# Recognition of an HTH hxlR-type protein by a minibinder

The target was a bacterial HTH hxlR-type domain-containing protein.

Target sequence: MVLDHKLVFTADEVYCPVRATLALLGQKWVPHIIYELIGGKRRFNELATVVGGCNSRTLRDRLRALEELEIVSRRIVETMPPWVEYELTSRGRELAQALSGLEAWGRRYMMPPA

Starting minibinder: SREALEAELARLQSIYMGIFNEIQELDARPDSDSPAIVRRLAELDKQEGEYFGAILRVKAALAQ

Co-folded model of the target and the binder:
């Protein structure tokens, strides 16, 4: 589900930026991908390893969605051998910062019982 | 020997470039989510990682 305002303006829906953001962050792997890019750019196969349990197709779909939203940028490093890298944009770094606030809140209030 | 390592590097790089180029071509297709393409991309992604690692190991050996 792509959540720009053109896709939400149907006869029955009102666009809500907070709901759109929560829908994005609720997609499996999206918060983990953002988290793993905080430290810098990564190759596709590095992301696949560190995210763990995410198949290649799903990872491509998530990265494509994040690229379309300008949360990550994708580039081909033109060396021998070449590779594809992903990196957070400045918009993506702002989202990562908001997400770490949610993480802090969750660590305080959403821990399982001892 | 150095000569054998340089030949191996050239061979690996040629194979890797074929894999890399096919990934870029398939990933750019409008139908890249079809089951056949998804399966092929998964195979190529695995191969890409294996050959990338092999190339780095040969380069490290040549640097010694």
């Amino acid at each position: 589900m792509v959540l720009d305002h053109k896709l939400v303006f149907t006869a029955d829906e009102v666009y809500c930026p907070v709901r759109a953001t929560l829908a994005l962050l609720g997609q499996k792997w999206v918060p983990h991908i953002i988290y793993e890019l905080i430290g810098g750019k990564r190759r596709f196969n590095e992301l696949a390893t560190v995210v763990g349990g995410c198949n290649s197709r799903t990872l491509r779909d998530r990265l494509r969605a994040l690229e379309e939203l300008e949360i990550v940028s994708r580039r081909i490093v033109e060396t021998m051998p070449p590779w594809v890298e992903y990196e957070l944009t400045s918009r993506g770094r702002e989202l990562a910062q908001a997400l770490s606030g949610l993480e802090a809140w969750g660590r305080r209030y959403m821990m399982p019982p001892a | 020997s150095r000569e054998a390592l340089e030949a191996e590097l050239a061979r690996l790089q040629s194979i890797y470039m074929g894999i890399f180029n096919e990934i870029q071509e398939l990933d750019a297709r409008p139908d890249s989510d079809s089951p056949a393409i998804v399966r092929r991309l998964a195979e190529l992604d695995k191969q890409e990682g294996e050959y990338f690692g092999a190339i780095l190991r040969v380069k490290a050996a040549l640097a010694q």

All structures were predicted, and every change in binding was estimated from them by computation, not measured.

## The hydrophobic patch and its polar neighbours

Phe20Tyr was expected to hurt binding relative to the starting design, which served as the parent until a variant improved on it. In the binder's first helix, Phe20 lay against a hydrophobic patch formed by target Ile76, Pro82, Trp83 and Val84. The variant could not be placed reliably on the target. Tyrosine adds only a hydroxyl, but a polar group is costly to bury without a partner.

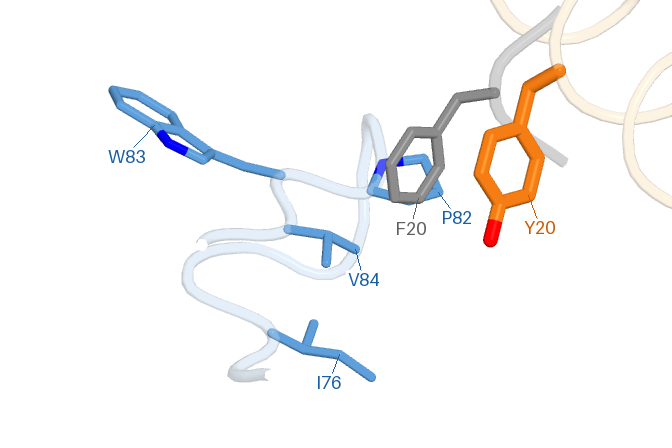
Phe20Tyr beside target Ile76, Pro82, Trp83 and Val84, with the old side chain in gray, the new one in orange and target residues in blue. Dashes in these pictures mark polar contacts in a single prediction; the text follows the consensus of the predictions, so the two can differ.

Phe20Val was expected to hurt badly. Again, no dependable model of the complex emerged. Valine is nonpolar, but it is probably too short to span the patch that the phenyl ring covered, and its β-branched shape is less suited to a helix.

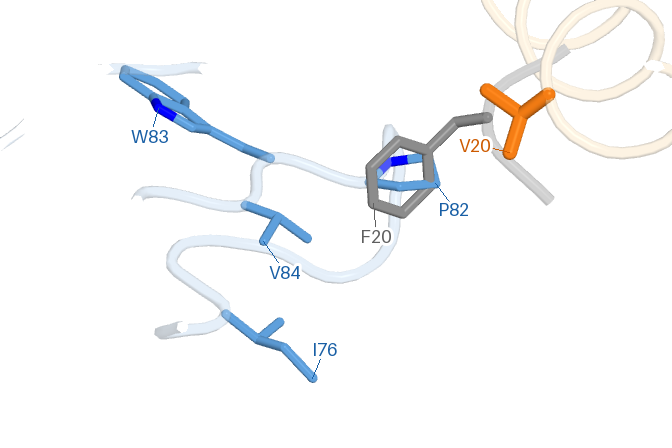
Phe20Val with target Ile76, Pro82, Trp83 and Val84.

Phe20Tyr + Ala42Gln + Glu48Asn was predicted to hurt. In the parent's second helix, Ala42 only grazed target Ser56, while Glu48 formed a salt bridge with target Arg43 and a hydrogen bond with target Asn45. Neutral asparagine could not supply that salt bridge. However, the variant's binding geometry was uncertain and Phe20Tyr had been unfavorable alone, so the effects of the other mutations remained unknown.

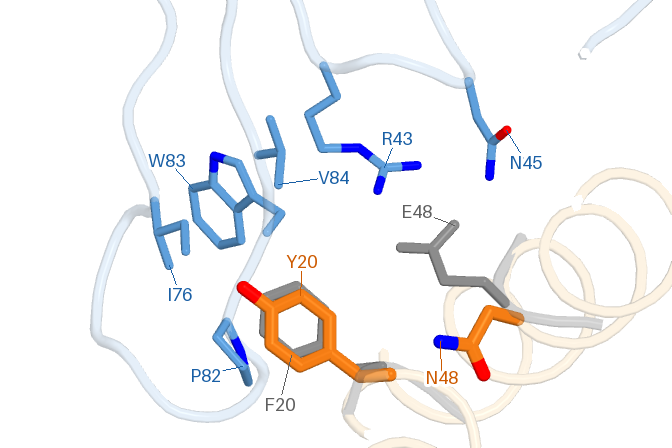
Phe20Tyr and Glu48Asn laid onto the parent's pose, with target Arg43, Asn45, Ile76, Pro82, Trp83 and Val84.

For Asp45Glu, the expected harm was large. From the second helix, binder Asp45 had touched target Phe44, made a backbone hydrogen bond with target Asn45, hydrogen-bonded to target Ser56 and paired with target Arg60. The variant had no trustworthy bound arrangement. Since glutamate keeps the charge, its extra methylene may have pushed the carboxylate out of a closely fitted polar site.

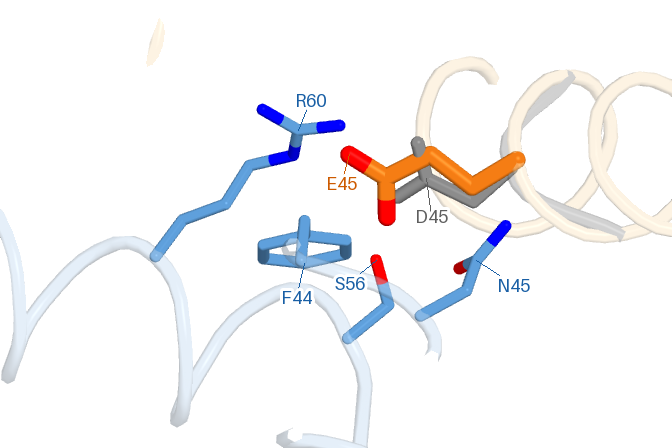
Asp45Glu laid onto the parent's pose, with target Phe44, Asn45, Ser56 and Arg60.

## The connecting loop and the flanking helices

Pro30Tyr + Pro35Arg + Gly53Ala was expected to help, and this variant became the parent. Pro30, in the loop between the binder's helices, had made no lasting contact. Tyr30 rested against target Arg60 and Arg64 and hydrogen-bonded to target Asp61, a natural fit for an aromatic ring with a polar tip. Binder positions 35 and 53, in the second helix, had no persistent partner before or after. The contacts pointed to the tyrosine, but this variant could not separate the mutations.

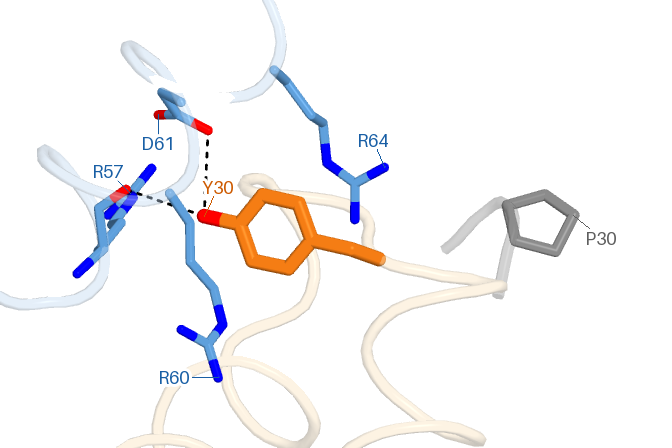
Pro30Tyr with target Arg57, Arg60, Asp61 and Arg64, the old binder laid onto the new pose.

In the new parent, Phe20Tyr was again expected to hurt. Of the target's hydrophobic patch, Tyr20 retained only Pro82. Binder Gln24 also lost its hydrogen bond to target Arg74, and binder Asp27 lost its salt bridge and backbone hydrogen bond with target Arg64. A new contact between binder Leu56 and target Trp83 did not compensate. Making room for the hydroxyl appeared to disturb the first helix well beyond the mutated site.

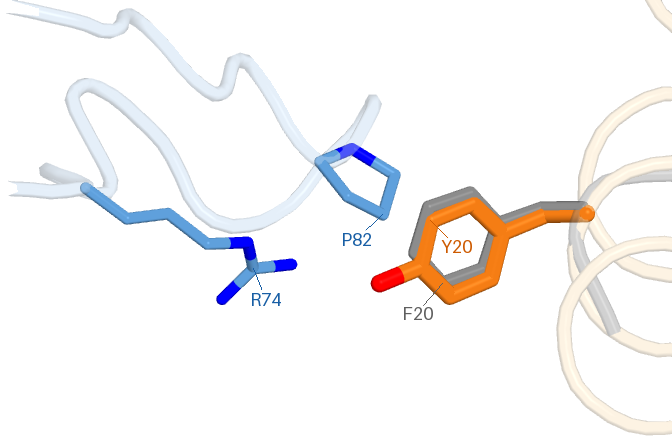
Phe20Tyr with target Arg74 and Pro82, the old binder laid onto the new pose.

Phe20Leu + Gln24Arg + Leu41Ile was predicted to hurt severely, and it yielded no reliable complex. Leucine removed the ring from the hydrophobic patch, arginine put a positive charge where Gln24 had bonded to target Arg74, and isoleucine reshaped a second-helix side chain that had leaned on target Arg60. Poorer packing and charge repulsion were both plausible, but no single mutation could be blamed.

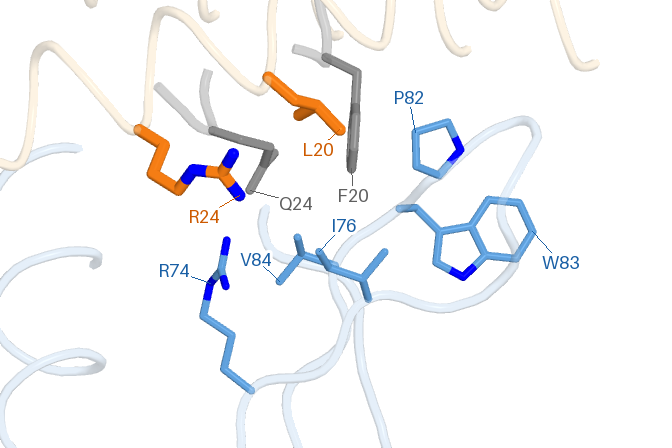
Phe20Leu and Gln24Arg with target Arg74, Ile76, Pro82, Trp83 and Val84.

Gly49Asn was expected to make little difference and was not kept. Gly49, in the binder's second helix, had only brushed target Asn45, whereas asparagine settled against it. The added contact may have been offset by the cost of stripping water from an amide.

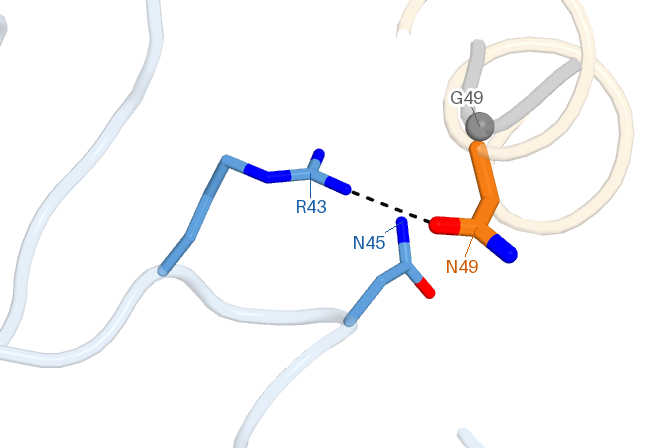
Gly49Asn with target Arg43 and Asn45.

## The target's proline loop and the polar site

Tyr16Met was expected to hurt. Tyr16, in the binder's first helix, had covered target Pro81 and Pro82 and hydrogen-bonded to the backbone of Pro82. Methionine kept only the Pro81 contact. In addition, binder Phe20 parted from target Val84, and binder Lys59 lost its hydrogen bond to the backbone of target Met80. Aromatic rings stack well against proline, and tyrosine's ring and hydroxyl together probably held this target loop in register.

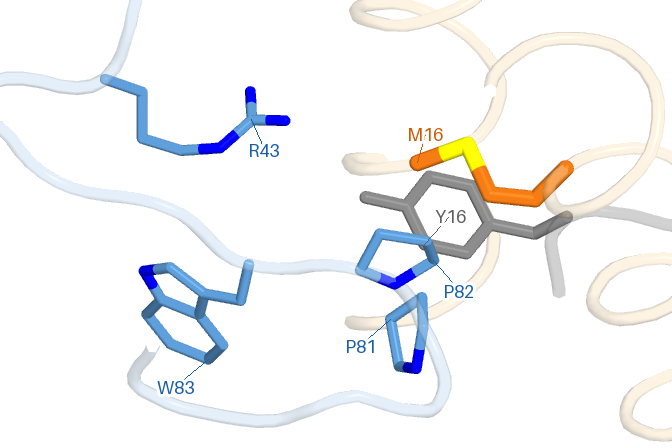
Tyr16Met with target Arg43, Pro81, Pro82 and Trp83.

With Gln13Ser + Tyr16Met + Phe52Leu, binding was expected to suffer greatly. In the parent, Gln13 of the first helix met target Met80, and Phe52 of the second lay against target Arg43, Pro81 and Trp83. The variant's placement was too uncertain to show what survived. Trimming several side chains around one target loop may have compounded the loss of Tyr16, although their separate shares were unresolved.

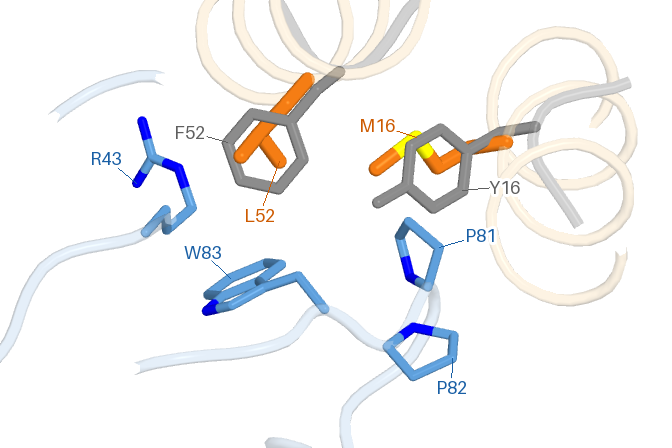
Phe52Leu and Tyr16Met with target Arg43, Pro81, Pro82 and Trp83.

Asp45Gln was predicted to hurt. The binder's aspartate had engaged target Phe44, Asn45 and Arg60, whereas glutamine only hydrogen-bonded to target Ser56. The binder shifted, so that its Tyr16 lost the hydrogen bond to target Pro82 and its Phe20 left target Trp83 and Val84. New contacts from binder Glu48, Leu56 and Lys59 to target Asn45, Trp83 and Glu78, respectively, did not repay the loss. Taken with Asp45Glu, this suggested that aspartate's short reach mattered, since a longer side chain fared poorly with or without the charge.

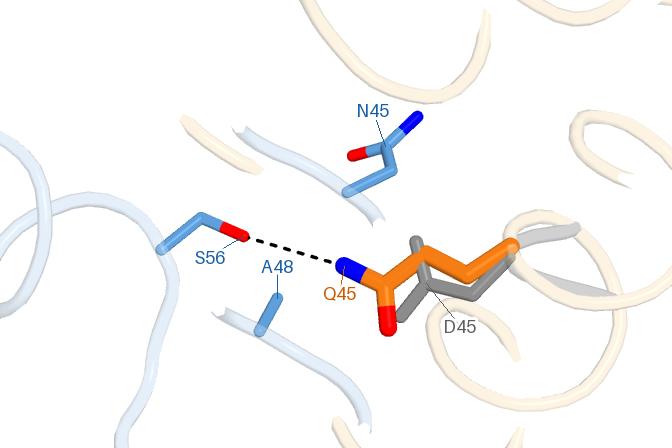
Asp45Gln with target Asn45, Ala48 and Ser56, the old binder laid onto the new pose.

## Along the binder's first helix

Gln13Leu was expected to help and was carried forward. Binder Gln13 had touched only target Met80, while leucine reached both Met80 and Pro81. These target side chains are nonpolar, so a hydrocarbon probably covered them at less cost than a polar amide.

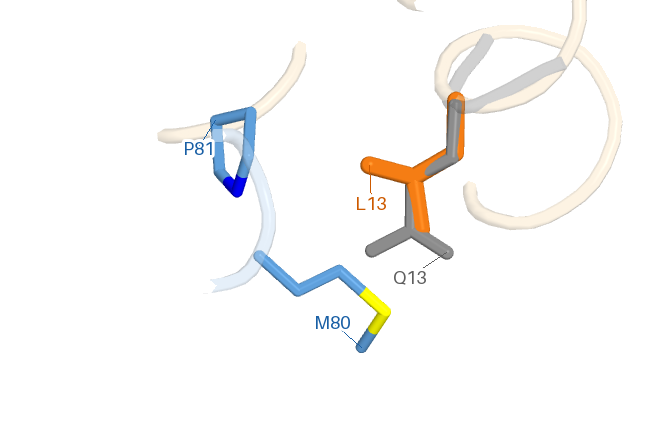
Gln13Leu with target Met80 and Pro81.

Gln24Glu left predicted binding about the same, and the parent kept its glutamine. The hydrogen bond from this binder position to target Arg74 became a salt bridge. A carboxylate gives up more favorable hydration than an amide does on binding, which may have cancelled the added attraction.

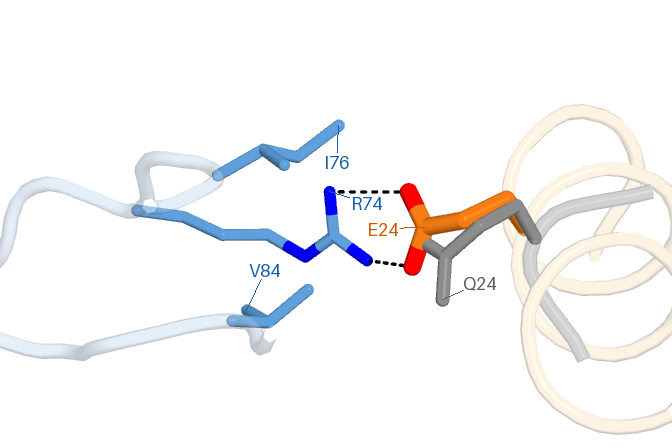
Gln24Glu with target Arg74, Ile76 and Val84.

Leu13Gly was expected to hurt. Without a side chain, binder position 13 lost its hold on target Met80 and Pro81. This agreed with the value of nonpolar bulk there, although glycine might also have loosened the helix.

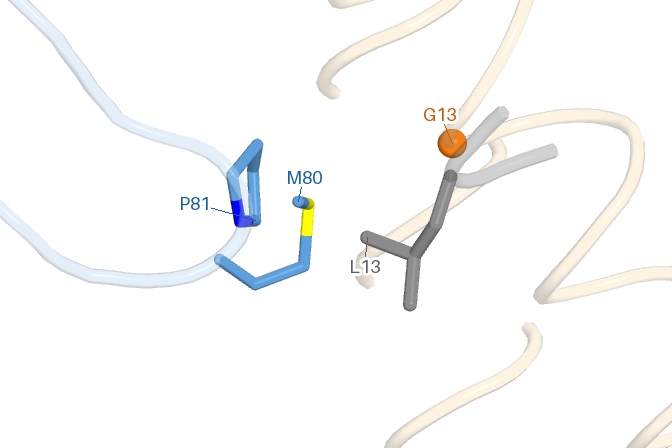
Leu13Gly with target Met80 and Pro81.

Asp27Glu was predicted to help, giving a new parent. Binder Asp27 had by then formed salt bridges with target Arg60, Arg64 and Arg74. Glutamate gave up Arg74, kept the other bridges and the backbone hydrogen bond with Arg64, and also lay along Arg60. Its longer chain may have improved packing and ion-pair geometry enough to outweigh the lost partner. The same substitution had been strongly disfavored at binder position 45, so the preferred length of an acid depended on its site.

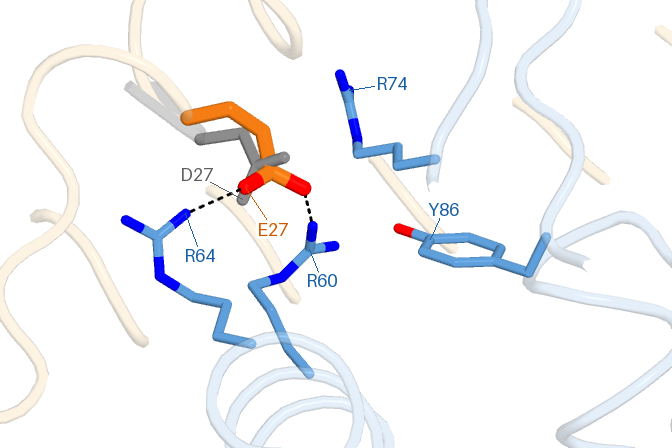
Asp27Glu with target Arg60, Arg64, Arg74 and Tyr86.

Phe20Tyr, made in this parent, was expected to hurt greatly. Binder Phe20 had contacted target Pro82, Trp83 and Val84, but tyrosine held only Pro82. Binder Gln24 lost target Arg74, and binder Glu27 lost its salt bridge and backbone hydrogen bond with target Arg64. The recurring pattern suggested that improvements elsewhere had made no room for the hydroxyl.

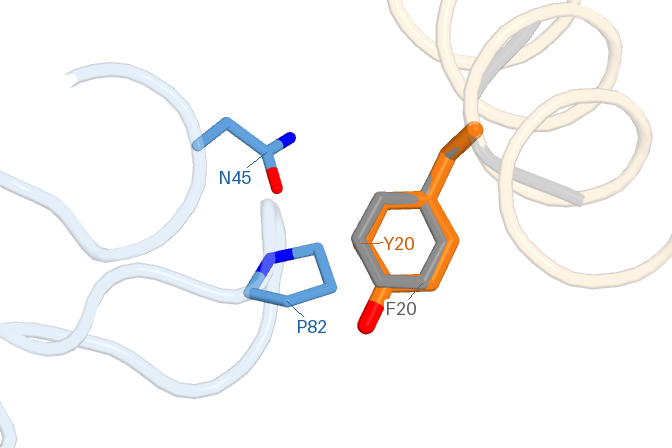
Phe20Tyr with target Asn45 and Pro82, the old binder laid onto the new pose.

## The second helix and the connecting loop

Lys46Gln was expected neither to help nor to hurt, and it was not adopted. Neither side chain at this position in the binder's second helix engaged the target consistently, which probably explained why removing the charge mattered so little.

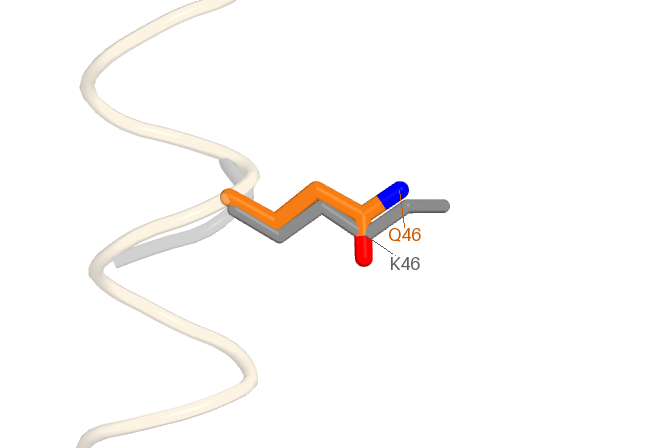
Lys46Gln, with no target residue close enough to be drawn.

Tyr30Glu was predicted to hurt sharply. The binder loop lost the tyrosine's contacts with target Arg60, Asp61 and Arg64, and glutamate found no stable partner. Binder Glu27 also let go of target Arg64, while binder Ser32 exchanged a backbone hydrogen bond with target Arg57 for a hydrogen bond to target Arg64. An acid might seem suited to a cluster of arginines, but it offered no ring for them to lie against and may have been repelled by target Asp61.

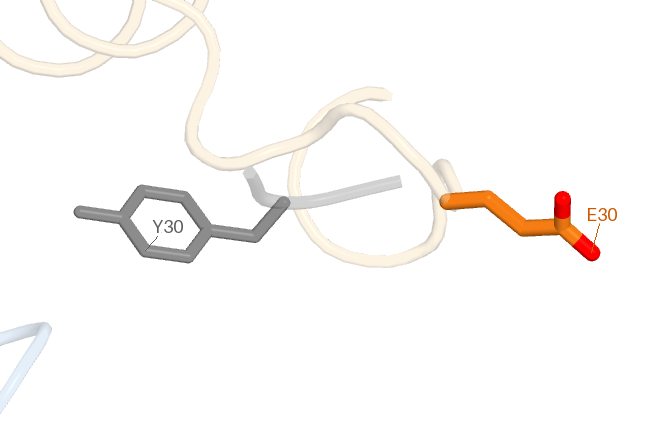
Tyr30Glu, the old binder laid onto the new pose, with no target residue near enough to be drawn.

Tyr30Pro, which restored the starting residue, was expected to hurt. The contacts of position 30 with target Arg60, Asp61 and Arg64 disappeared, and binder Glu27 no longer lay along target Arg60 or bonded to target Arg64. Binder Asp45 regained a hydrogen bond to target Ser56, but this did not suffice. Because binder Arg35 and Ala53 stayed in place, the variant isolated the tyrosine's contribution and supported a role for it in the earlier combined gain.

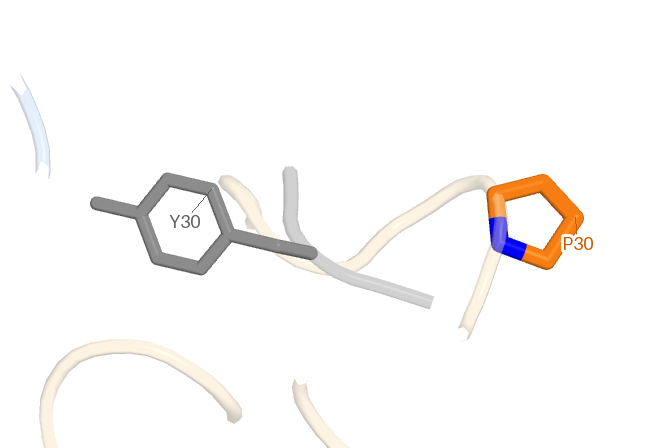
Tyr30Pro, the old binder laid onto the new pose, with no target residue in drawing range.

## The interface as a whole

The best design carried Gln13Leu + Asp27Glu + Pro30Tyr + Pro35Arg + Gly53Ala. It was expected to bind far better than the starting minibinder, and its interface was predicted with confidence.

Final minibinder: SREALEAELARLLSIYMGIFNEIQELEARYDSDSRAIVRRLAELDKQEGEYFAAILRVKAALAQ

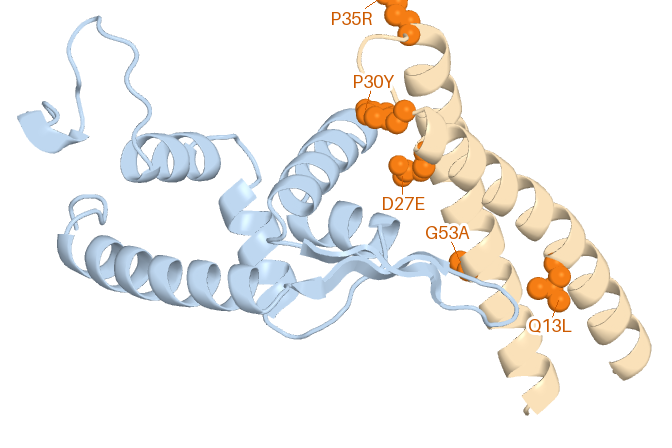
The final complex, with the target in pale blue, the binder in pale orange and side chains that differ from the start as orange spheres.

On the target's nonpolar stretch from Met80 to Val84, the predictions favored a binder with leucine at position 13, tyrosine at 16 and phenylalanine at 20. The aromatic residues had distinct roles: Tyr16 could bond to the target backbone, whereas position 20 preferred a bare ring. Binder Met17, Phe52, Ile55 and Lys59 completed this surface, though none was varied alone.

On the target's arginine-rich face, the predictions favored glutamate at binder position 27 and tyrosine at 30 to engage target Arg60 and Arg64, with a short aspartate at 45 beside target Phe44, Asn45 and Arg60. Glutamine and glutamate served about equally at binder position 24, opposite target Arg74. Binder Glu48 paired with target Arg43, but its contribution was not isolated.

The changes to avoid were a hydroxyl or a small side chain at binder position 20, methionine at 16, glycine at 13, a longer side chain at 45 and loss of the ring at 30. An extra contact or salt bridge did not by itself improve predicted binding. The predictions favored side chains whose length, shape and polarity matched the local target surface while leaving neighbouring contacts largely intact.